The target is a bacterial protein annotated as S-adenosylhomocysteine hydrolase, possibly a single domain of it. Its binding site combines a helical surface with neighbouring strands and loops, and mixes charged side chains with small hydrophobic patches.

Target sequence: MKKLQETLLFKMSSRIRRKRNDVLVRQDFLDLGGYDQVGRCLLRLVKEGTLIKIGQGIYVRATLSPIDARPSLPKSLNSLVLEALKKLDIPTGPTAMEIKYNAGNTTQVPTGRVIGVRKRVRRRIGFSGYSMRFEHAD

Starting nanobody (VHH) sequence: EVQLVESGGGLVQTGDSLRLSCAASGSSERILGMAWFRQAPGKQRELVARVTITGWTTYADFAKVRFTISRDTAKQTVYLQMSSLRPEDTAVYYCAVFDDYRYYWGQGTQVTVSS

Folding the sequences together gives this model.
Amino acid sequence: MKKLQETLLFKMSSRIRRKRNDVLVRQDFLDLGGYDQVGRCLLRLVKEGTLIKIGQGIYVRATLSPIDARPSLPKSLNSLVLEALKKLDIPTGPTAMEIKYNAGNTTQVPTGRVIGVRKRVRRRIGFSGYSMRFEHAD
Amino acid sequence: EVQLVESGGGLVQTGDSLRLSCAASGSSERILGMAWFRQAPGKQRELVARVTITGWTTYADFAKVRFTISRDTAKQTVYLQMSSLRPEDTAVYYCAVFDDYRYYWGQGTQVTVSS
């Protein structure tokens, strides 16, 4: 019902406003409403430019570009994906290139386009046509 | 079609406060919120603040402390309360409504802040 969905939308917006975390997952709101209702409200908040969807069930608090007020990420995608993996209980570690760089065994600087993970990431995570890549980390 | 009427601009002194108003008339089911932009001479138009129909507000960095956006939902009116005005706030201030594609601007109201 339209009135009930508007009430859930206001409750969720209020929660997002009070939280300091940039990354929000669907689970953060399932105490407020059902799975499908929460999902529809999250998509509405994306449409309004309050959130940016970066993956299935993964949203970030948007900032607005100063000139055209388009929604943009509040920090690097790499940082946001690390926050998301922590919320999803997916442990991370250094990539092979990061290990070599940190040990002084290469001058090639890691780009931040690959994140080392200790569990498989089965969902696509990205923004604006760019997708984060994952490799196994020991 | 939505029509926008800005008011409240004028000449003020450094340190003064000023309240801008913008009334929207007409209807559009696709409108997701309202905003204020400004354009100083020789500069690009920039966001000052915006508010969604769910009440989510966003401010440009220069406006976060000194400016407050608010909305009267019953009157379809958005306000910009500006305090501690400085000469660099001199600009034409535009009211806007937005949908999920673009912003639609009013004619603007001049704000001039003298030293």
């Amino acid at each position: 019902m339209k009135k009930l969905q508007e009430t859930l939308l206001f409750k969720m917006s209020s929660r997002i406003r009070r939280k300091r975390n940039d990354v929000l997952v669907r689970q953060d709101f399932l105490d407020l409403g059902g799975y499908d209702q929460v999902g529809r409200c999250l998509l509405r908040l994306v449409k309004e430019g309050t959130l940016i969807k970066i993956g299935q069930g993964i949203y970030v608090r948007a900032t607005l570009s100063p000139i055209d007020a388009r929604p943009s990420l509040p920090k690097s995608l790499n940082s946001l994906v690390l926050e998301a993996l922590k919320k999803l209980d997916i442990p991370t570690g250094p990539t092979a290139m990061e290990i070599k760089y940190n040990a002084g065994n290469t001058t090639q600087v890691p780009t931040g386009r690959v994140i080392g993970v200790r569990k498989r990431v089965r969902r696509r995570i990205g923004f604006s046509g760019y997708s984060m890549r994952f490799e196994h980390a020991d | 079609e939505v029509q926008l009427v800005e008011s409240g601009g004028g000449l003020v002194q450094t340190g003064d406060s000023l309240r801008l108003s913008c009334a929207a008339s007409g209807s559009s089911e696709r409108i997701l919120g309202m905003a204020w932009f400004r354009q100083a001479p020789g500069k690009q138009r920039e966001l000052v603040a915006r508010v969604t129909i769910t009440g989510w507000t966003t401010y440009a960095d220069f406006a976060k402390v000194r400016f407050t956006i608010s909305r009267d939902t019953a009157k379809q009116t958005v306000y910009l309360q500006m305090s501690s005005l400085r000469p660099e706030d001199t600009a034409v201030y535009y009211c806007a409504v937005f949908d999920d594609y673009r912003y639609y601007w009013g004619q603007g109201t001049q704000v001039t802040v003298s030293s």

Residues are numbered sequentially along each chain, not by an antibody scheme, and all substitutions are in the binder. Every structure and every effect on binding described here comes from computation rather than experiment. Each mutant is built on, and compared with, the best design so far, called the baseline.

Thr52Phe + Thr58Ile + Asp100Arg alters two CDR2 threonines and a CDR3 aspartate. Thr52 hydrogen-bonds to target Glu48, Thr58 rests against target Leu64, and Asp100 forms a salt bridge with target Lys47. Should the binder carry all three, its predicted affinity falls sharply. No reliable binding mode emerges. Crowding at Glu48 and repulsion from Lys47 are plausible causes, but cannot be separated.

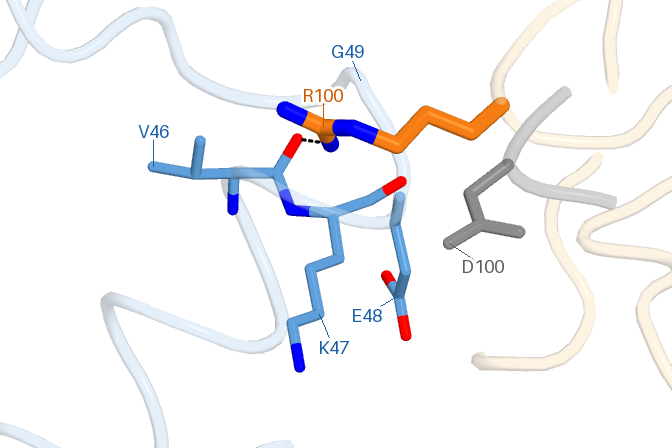
Asp100Arg is shown with the old side chain in gray, the new one in orange, and target Val46, Lys47, Glu48 and Gly49 in blue. These views use one predicted model apiece and draw its polar contacts as dashes; the description keeps to bonds found in a majority of the models.

Phe98Leu + Tyr103Phe changes two CDR3 aromatics: Phe98 grazes target Glu48, and Tyr103 lies against target Ala69. Our model suggests that the pair greatly hinders recognition. The mutant cannot be placed with confidence, leaving open whether the lost ring or the lost hydroxyl matters more.

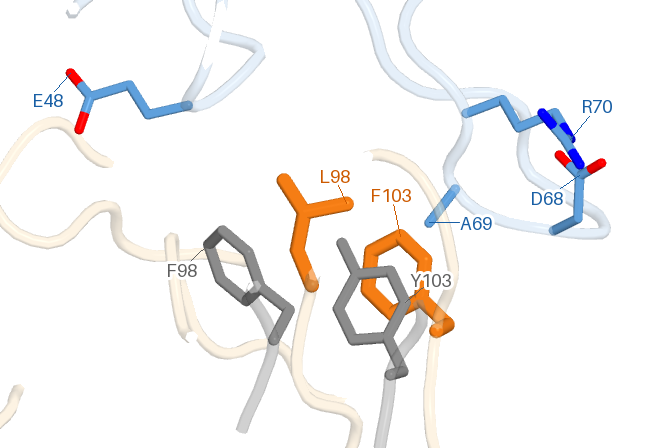
Tyr103Phe and Phe98Leu are shown with target Glu48, Asp68, Ala69 and Arg70.

Leu32Gly + Thr52Ser trims CDR1 Leu32, which contacts target Lys47 and Glu48, and Thr52, a hydrogen-bond partner of that glutamate. Introduced into the binder, the pair improves predicted affinity and is carried forward. Both new residues make only marginal contact, but the binder shifts. Its Gly33 backbone and Arg50 side chain gain a hydrogen bond and a salt bridge, respectively, to target Glu48, and Ile53 reaches target Leu9. Framework Leu47 leaves target Leu64 and Pro66, and Thr54 loses its bond to Glu48. Reduced bulk may let the loops settle more favourably around the glutamate.

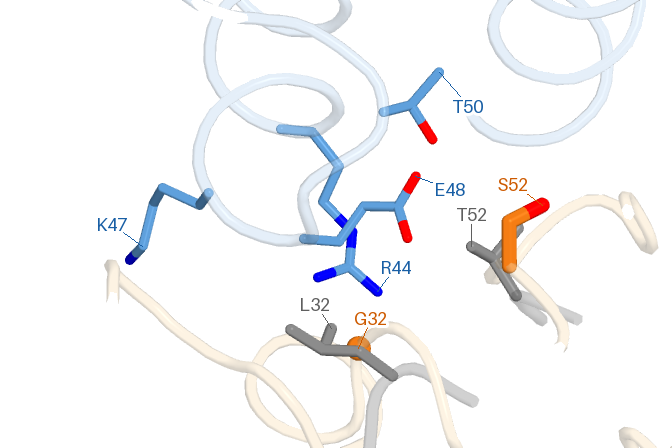
Leu32Gly and Thr52Ser are shown with target Arg44, Lys47, Glu48 and Thr50.

Ile31Leu + Ile53Leu replaces CDR1 Ile31, which has no persistent contact, and CDR2 Ile53, which meets target Leu9, Arg44 and Glu48. With both in place, affinity is expected to rise, and this mutant becomes the baseline. Leu53 keeps the same neighbours, while Leu31 brushes Arg44. That target arginine gains a hydrogen bond with the binder's Arg30 backbone and a salt bridge with its Asp99, and binder Tyr101 meets target Val46. Moving the side-chain branch points may ease the fit of adjacent loops.

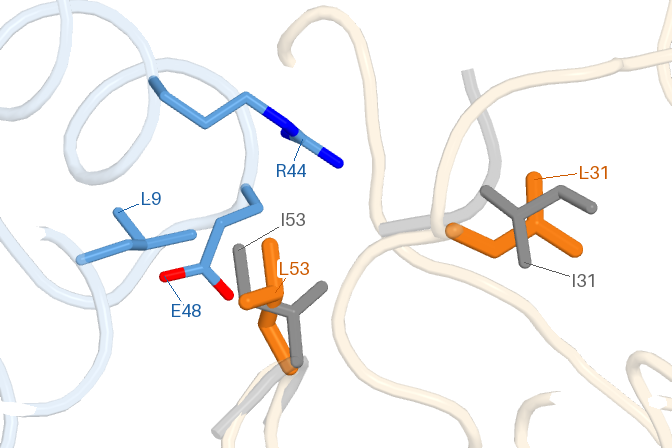
Ile53Leu and Ile31Leu are shown with target Leu9, Arg44 and Glu48.

Thr54Tyr enlarges a CDR2 residue that touches target Phe10 and hydrogen-bonds to target Ser13. Our model suggests that it strongly impairs recognition. Tyr54 lies along target Leu9, Phe10 and Ser13 and bonds to the Glu6 backbone instead of Ser13. Meanwhile, binder Leu53 loses its packing against target Arg44 and Glu48, and binder Arg50 loses its salt bridge. The ring probably levers CDR2 away from the centre of the site.

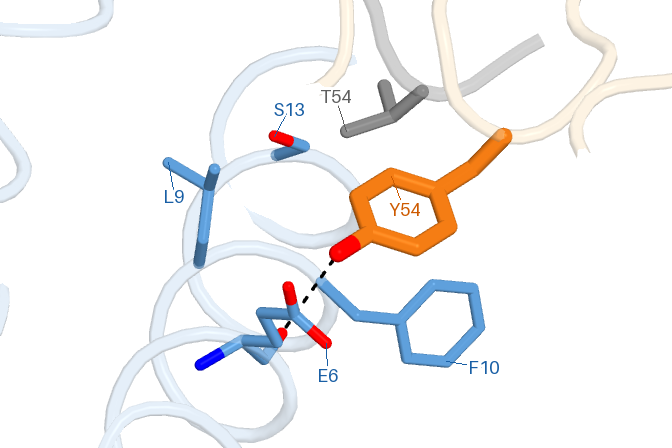
Thr54Tyr is shown with target Glu6, Leu9, Phe10 and Ser13.

Thr54Ala + Phe98Tyr shortens the same threonine and adds a hydroxyl to Phe98, which now sits against target Glu48, Gly49 and Pro71. Together, the substitutions give a lower computed affinity. Tyr98 retains those contacts, whereas Ala54 scarcely reaches target Phe10 and Ser13. Loss of the threonine's hydrogen bond and packing is the likelier cause, although it is not isolated.

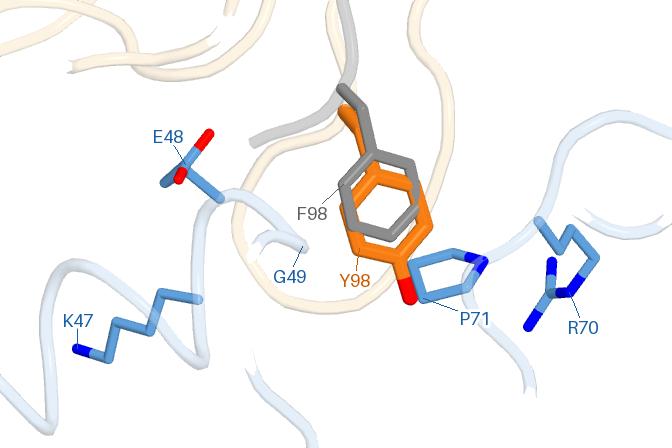
Phe98Tyr is shown with target Glu48, Gly49 and Pro71.

Thr54Ala + Phe98Tyr + Asp100Asn repeats that pair and neutralizes Asp100, whose backbone hydrogen-bonds to that of target Lys47. Should the binder carry this set, its predicted affinity drops steeply. Asn100 keeps the bond, but binder Tyr101 loses its own to Lys47. Target Arg44 loses its salt bridge with Asp99 and lies near the like-charged binder Arg30. The larger deficit than with the pair alone suggests that the aspartate helps to hold CDR3 against this basic surface.

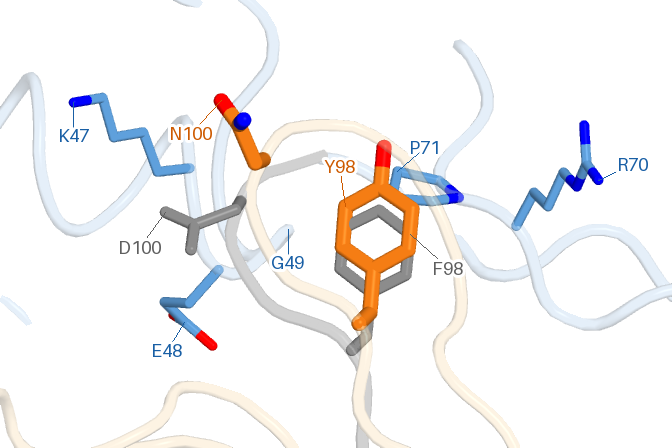
Phe98Tyr and Asp100Asn are shown with target Lys47, Glu48, Gly49, Arg70 and Pro71.

Leu31Asn + Tyr103Leu replaces Leu31, at the edge of target Arg44, and Tyr103, which covers target Ala69 and Arg70 and hydrogen-bonds to the Ala69 backbone. Our model suggests that the combination hinders recognition. Asn31 finds no stable partner, and Leu103 preserves the packing but cannot supply the bond. Binder Arg30 and Asp99 also lose their links to target Arg44, and Tyr101 its backbone bond to target Lys47, so either substitution may unsettle the loops.

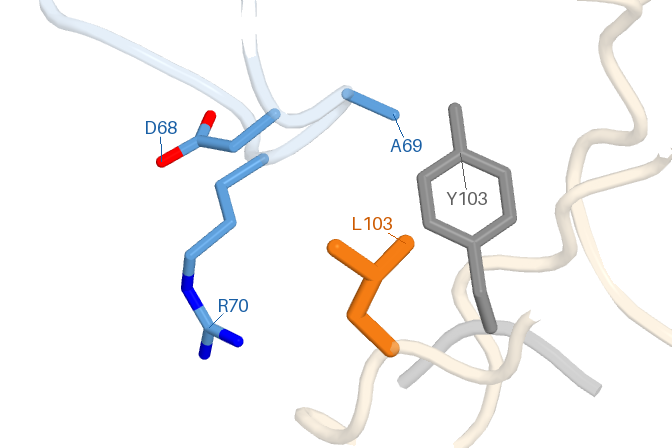
Tyr103Leu is shown with target Asp68, Ala69 and Arg70.

Tyr101Phe removes the hydroxyl from a CDR3 residue that leans on target Val46 and Lys47 and bonds through its backbone to target Lys47 and Arg70. Introduced alone, it leaves predicted affinity about the same and is not carried forward. Phe101 keeps all these interactions, and binder Thr54 picks up target Leu9. The hydroxyl appears dispensable.

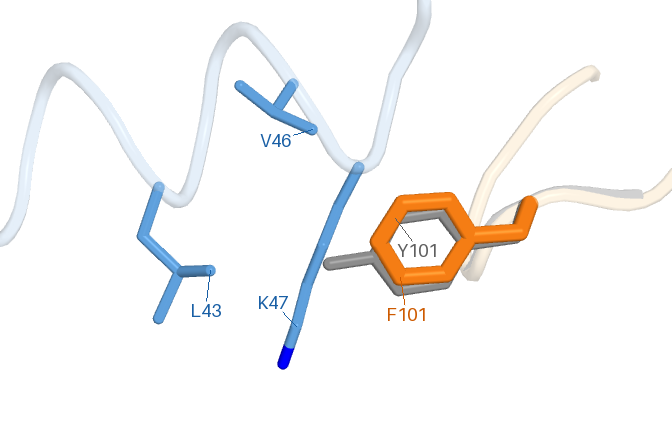
Tyr101Phe is shown with target Leu43, Val46 and Lys47.

Arg30Lys + Phe98Ser + Tyr103Leu changes CDR1 Arg30, which touches target Phe10 and bonds through its backbone to target Arg44, along with the rings lying against target Pro71 and Ala69. If the binder carries all three, its affinity is expected to fall markedly. No dependable complex is obtained. Removing two aromatics may strip CDR3 of its packing surface, though the lysine could also contribute.

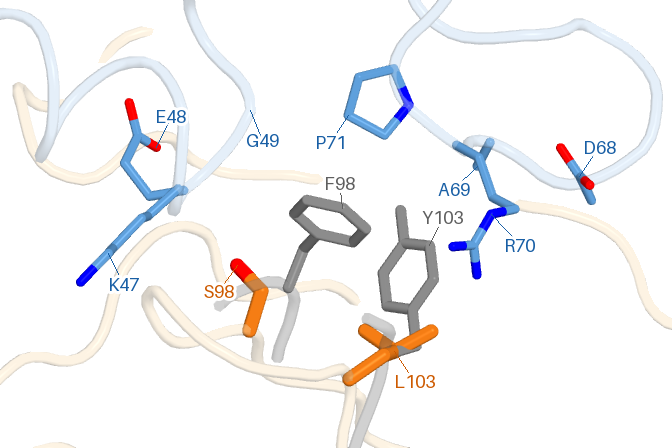
Phe98Ser and Tyr103Leu are superimposed on the baseline pose, with target Glu48, Gly49, Ala69, Arg70 and Pro71.

Ser28Trp + Arg50Asn + Leu53Asn spans CDR1 and CDR2. Ser28 skims target Lys2, Arg50 pairs with target Glu48 and contacts Leu64, and Leu53 sits among target Leu9, Arg44 and Glu48. Our model suggests that recognition suffers severely. The binder's position is too uncertain to assign contacts, but asparagine offers neither the charge of arginine nor the nonpolar surface of leucine, which may explain the result.

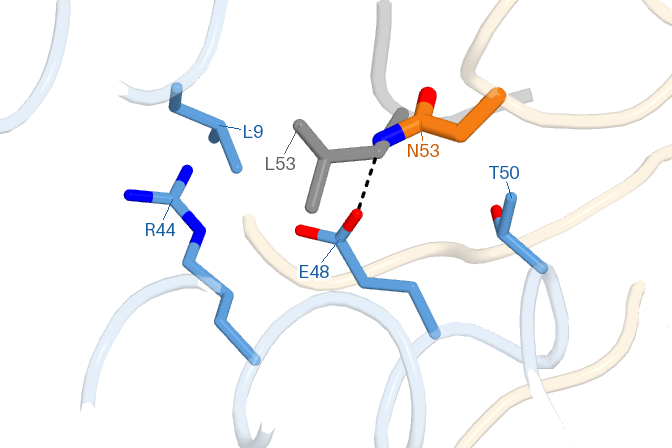
Leu53Asn is shown with target Leu9, Arg44, Glu48 and Thr50.

Leu53Ser + Asp99Glu shrinks that same leucine and lengthens Asp99, the salt-bridge partner of target Arg44. In the binder, the pair gives a badly compromised predicted affinity. Ser53 trades its packing for a hydrogen bond to target Glu48, and Glu99 leaves Arg44 for a glancing contact with target Lys47. The binder's Arg50 salt bridge and Tyr101 backbone bond to Lys47 also disappear. Both hydrophobic bulk at 53 and side-chain length at 99 may matter.

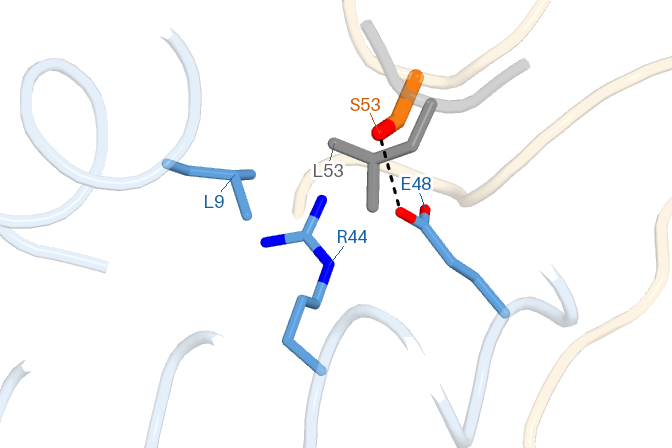
Leu53Ser is shown with target Leu9, Arg44 and Glu48.

Thr58Tyr + Phe98Tyr + Tyr101Phe alters the residues lying against target Leu64, against target Glu48, Gly49 and Pro71, and against target Val46 and Lys47, respectively. Should the binder carry these substitutions, its predicted affinity rises, and all three enter the baseline. Each keeps its packing partners, while binder Trp56 gains target Thr50 and Arg61, and Thr54 gains target Leu9. The Arg50 salt bridge and the backbone bond from position 101 to Lys47 are lost. Because the two CDR3 substitutions bring no evident gain in earlier mutants, Tyr58 is a plausible contributor, but a joint effect is possible.

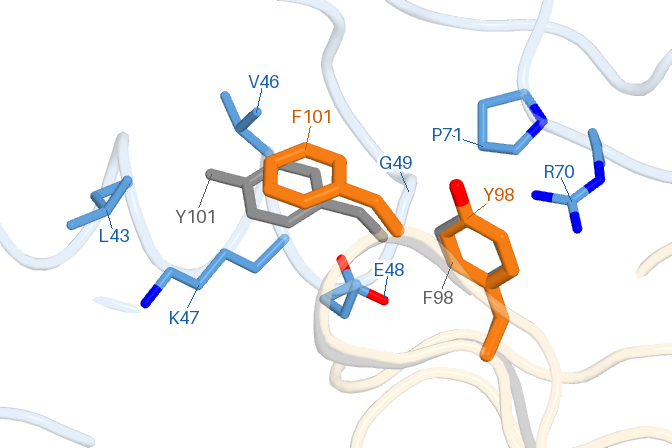
Phe98Tyr and Tyr101Phe are shown with target Val46, Lys47, Glu48, Gly49 and Pro71.

Gly33Ala adds a methyl group to a CDR1 residue in light contact with target Glu48. Our model suggests that it enhances recognition, and it is retained. Ala33 touches Glu48 just as lightly, and binder Arg50 loses its hydrogen bond to that residue's backbone. The contacts do not explain the gain; a stiffer loop is one possibility.

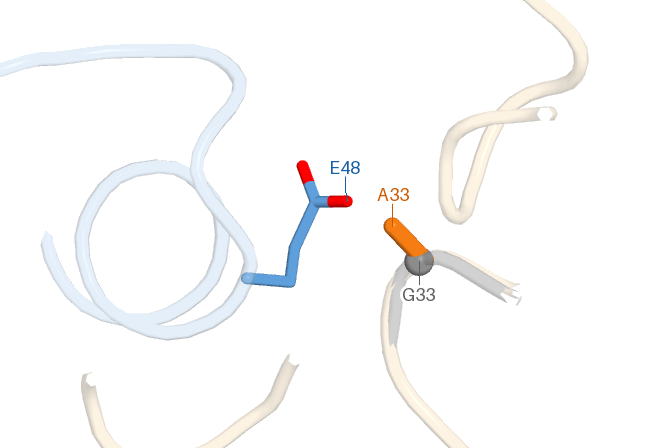
Gly33Ala is shown with target Glu48.

Leu31Arg + Tyr58Leu replaces the leucine that grazes target Arg44 and the tyrosine resting on target Leu64. Introduced together, they reduce the modelled affinity. Arg31 bonds through its backbone to Arg44, Leu58 still meets Leu64, and binder Arg50 and Asp100 regain polar contacts with target Glu48 and Lys47. However, Trp56 loses target Thr50 and Arg61, and Leu47 loses target Ala69. This is consistent with Tyr58 supporting nearby packing that is worth more than the added bonds.

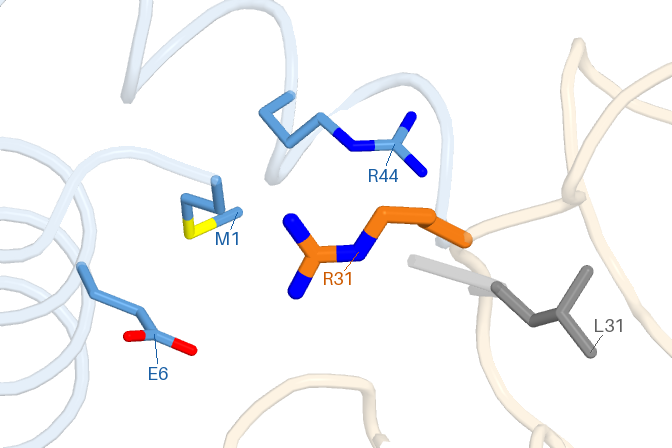
Leu31Arg is shown with target Met1, Glu6 and Arg44.

The best design overall carries Ile31Leu + Leu32Gly + Gly33Ala + Thr52Ser + Ile53Leu + Thr58Tyr + Phe98Tyr + Tyr101Phe. Its interface is modelled with confidence, and it is predicted to bind far better than the starting nanobody.

Final sequence: EVQLVESGGGLVQTGDSLRLSCAASGSSERLGAMAWFRQAPGKQRELVARVSLTGWTYYADFAKVRFTISRDTAKQTVYLQMSSLRPEDTAVYYCAVYDDFRYYWGQGTQVTVSS

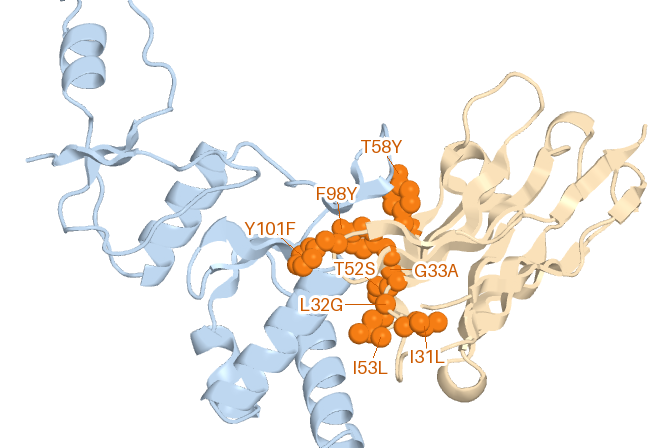
The final complex is shown with the target in pale blue, the binder in pale orange, and side chains that differ from the start as orange spheres.

Against this target, the predictions favour a binder that surrounds the helical stretch from target Arg44 to Glu48. They prefer small residues at binder positions 32 and 52, alanine at 33, leucines at 31 and 53, an Asp99 to pair with target Arg44, and aspartate at 100. Aromatic rings suit positions 98 and 101, against target Pro71 and Val46. On the flanks, they favour Thr54 and Trp56 hydrogen-bonding to target Ser13, Tyr58 on target Leu64, and Tyr103 bonding to the target Ala69 backbone. The clearest thing to avoid is a bulky ring at 54. On evidence from combined substitutions, the predictions also disfavour alanine at 54, polar residues at 31 or 53, a longer acid at 99, loss of the negative charge at 100, and removal of the rings at 58, 98 or 103.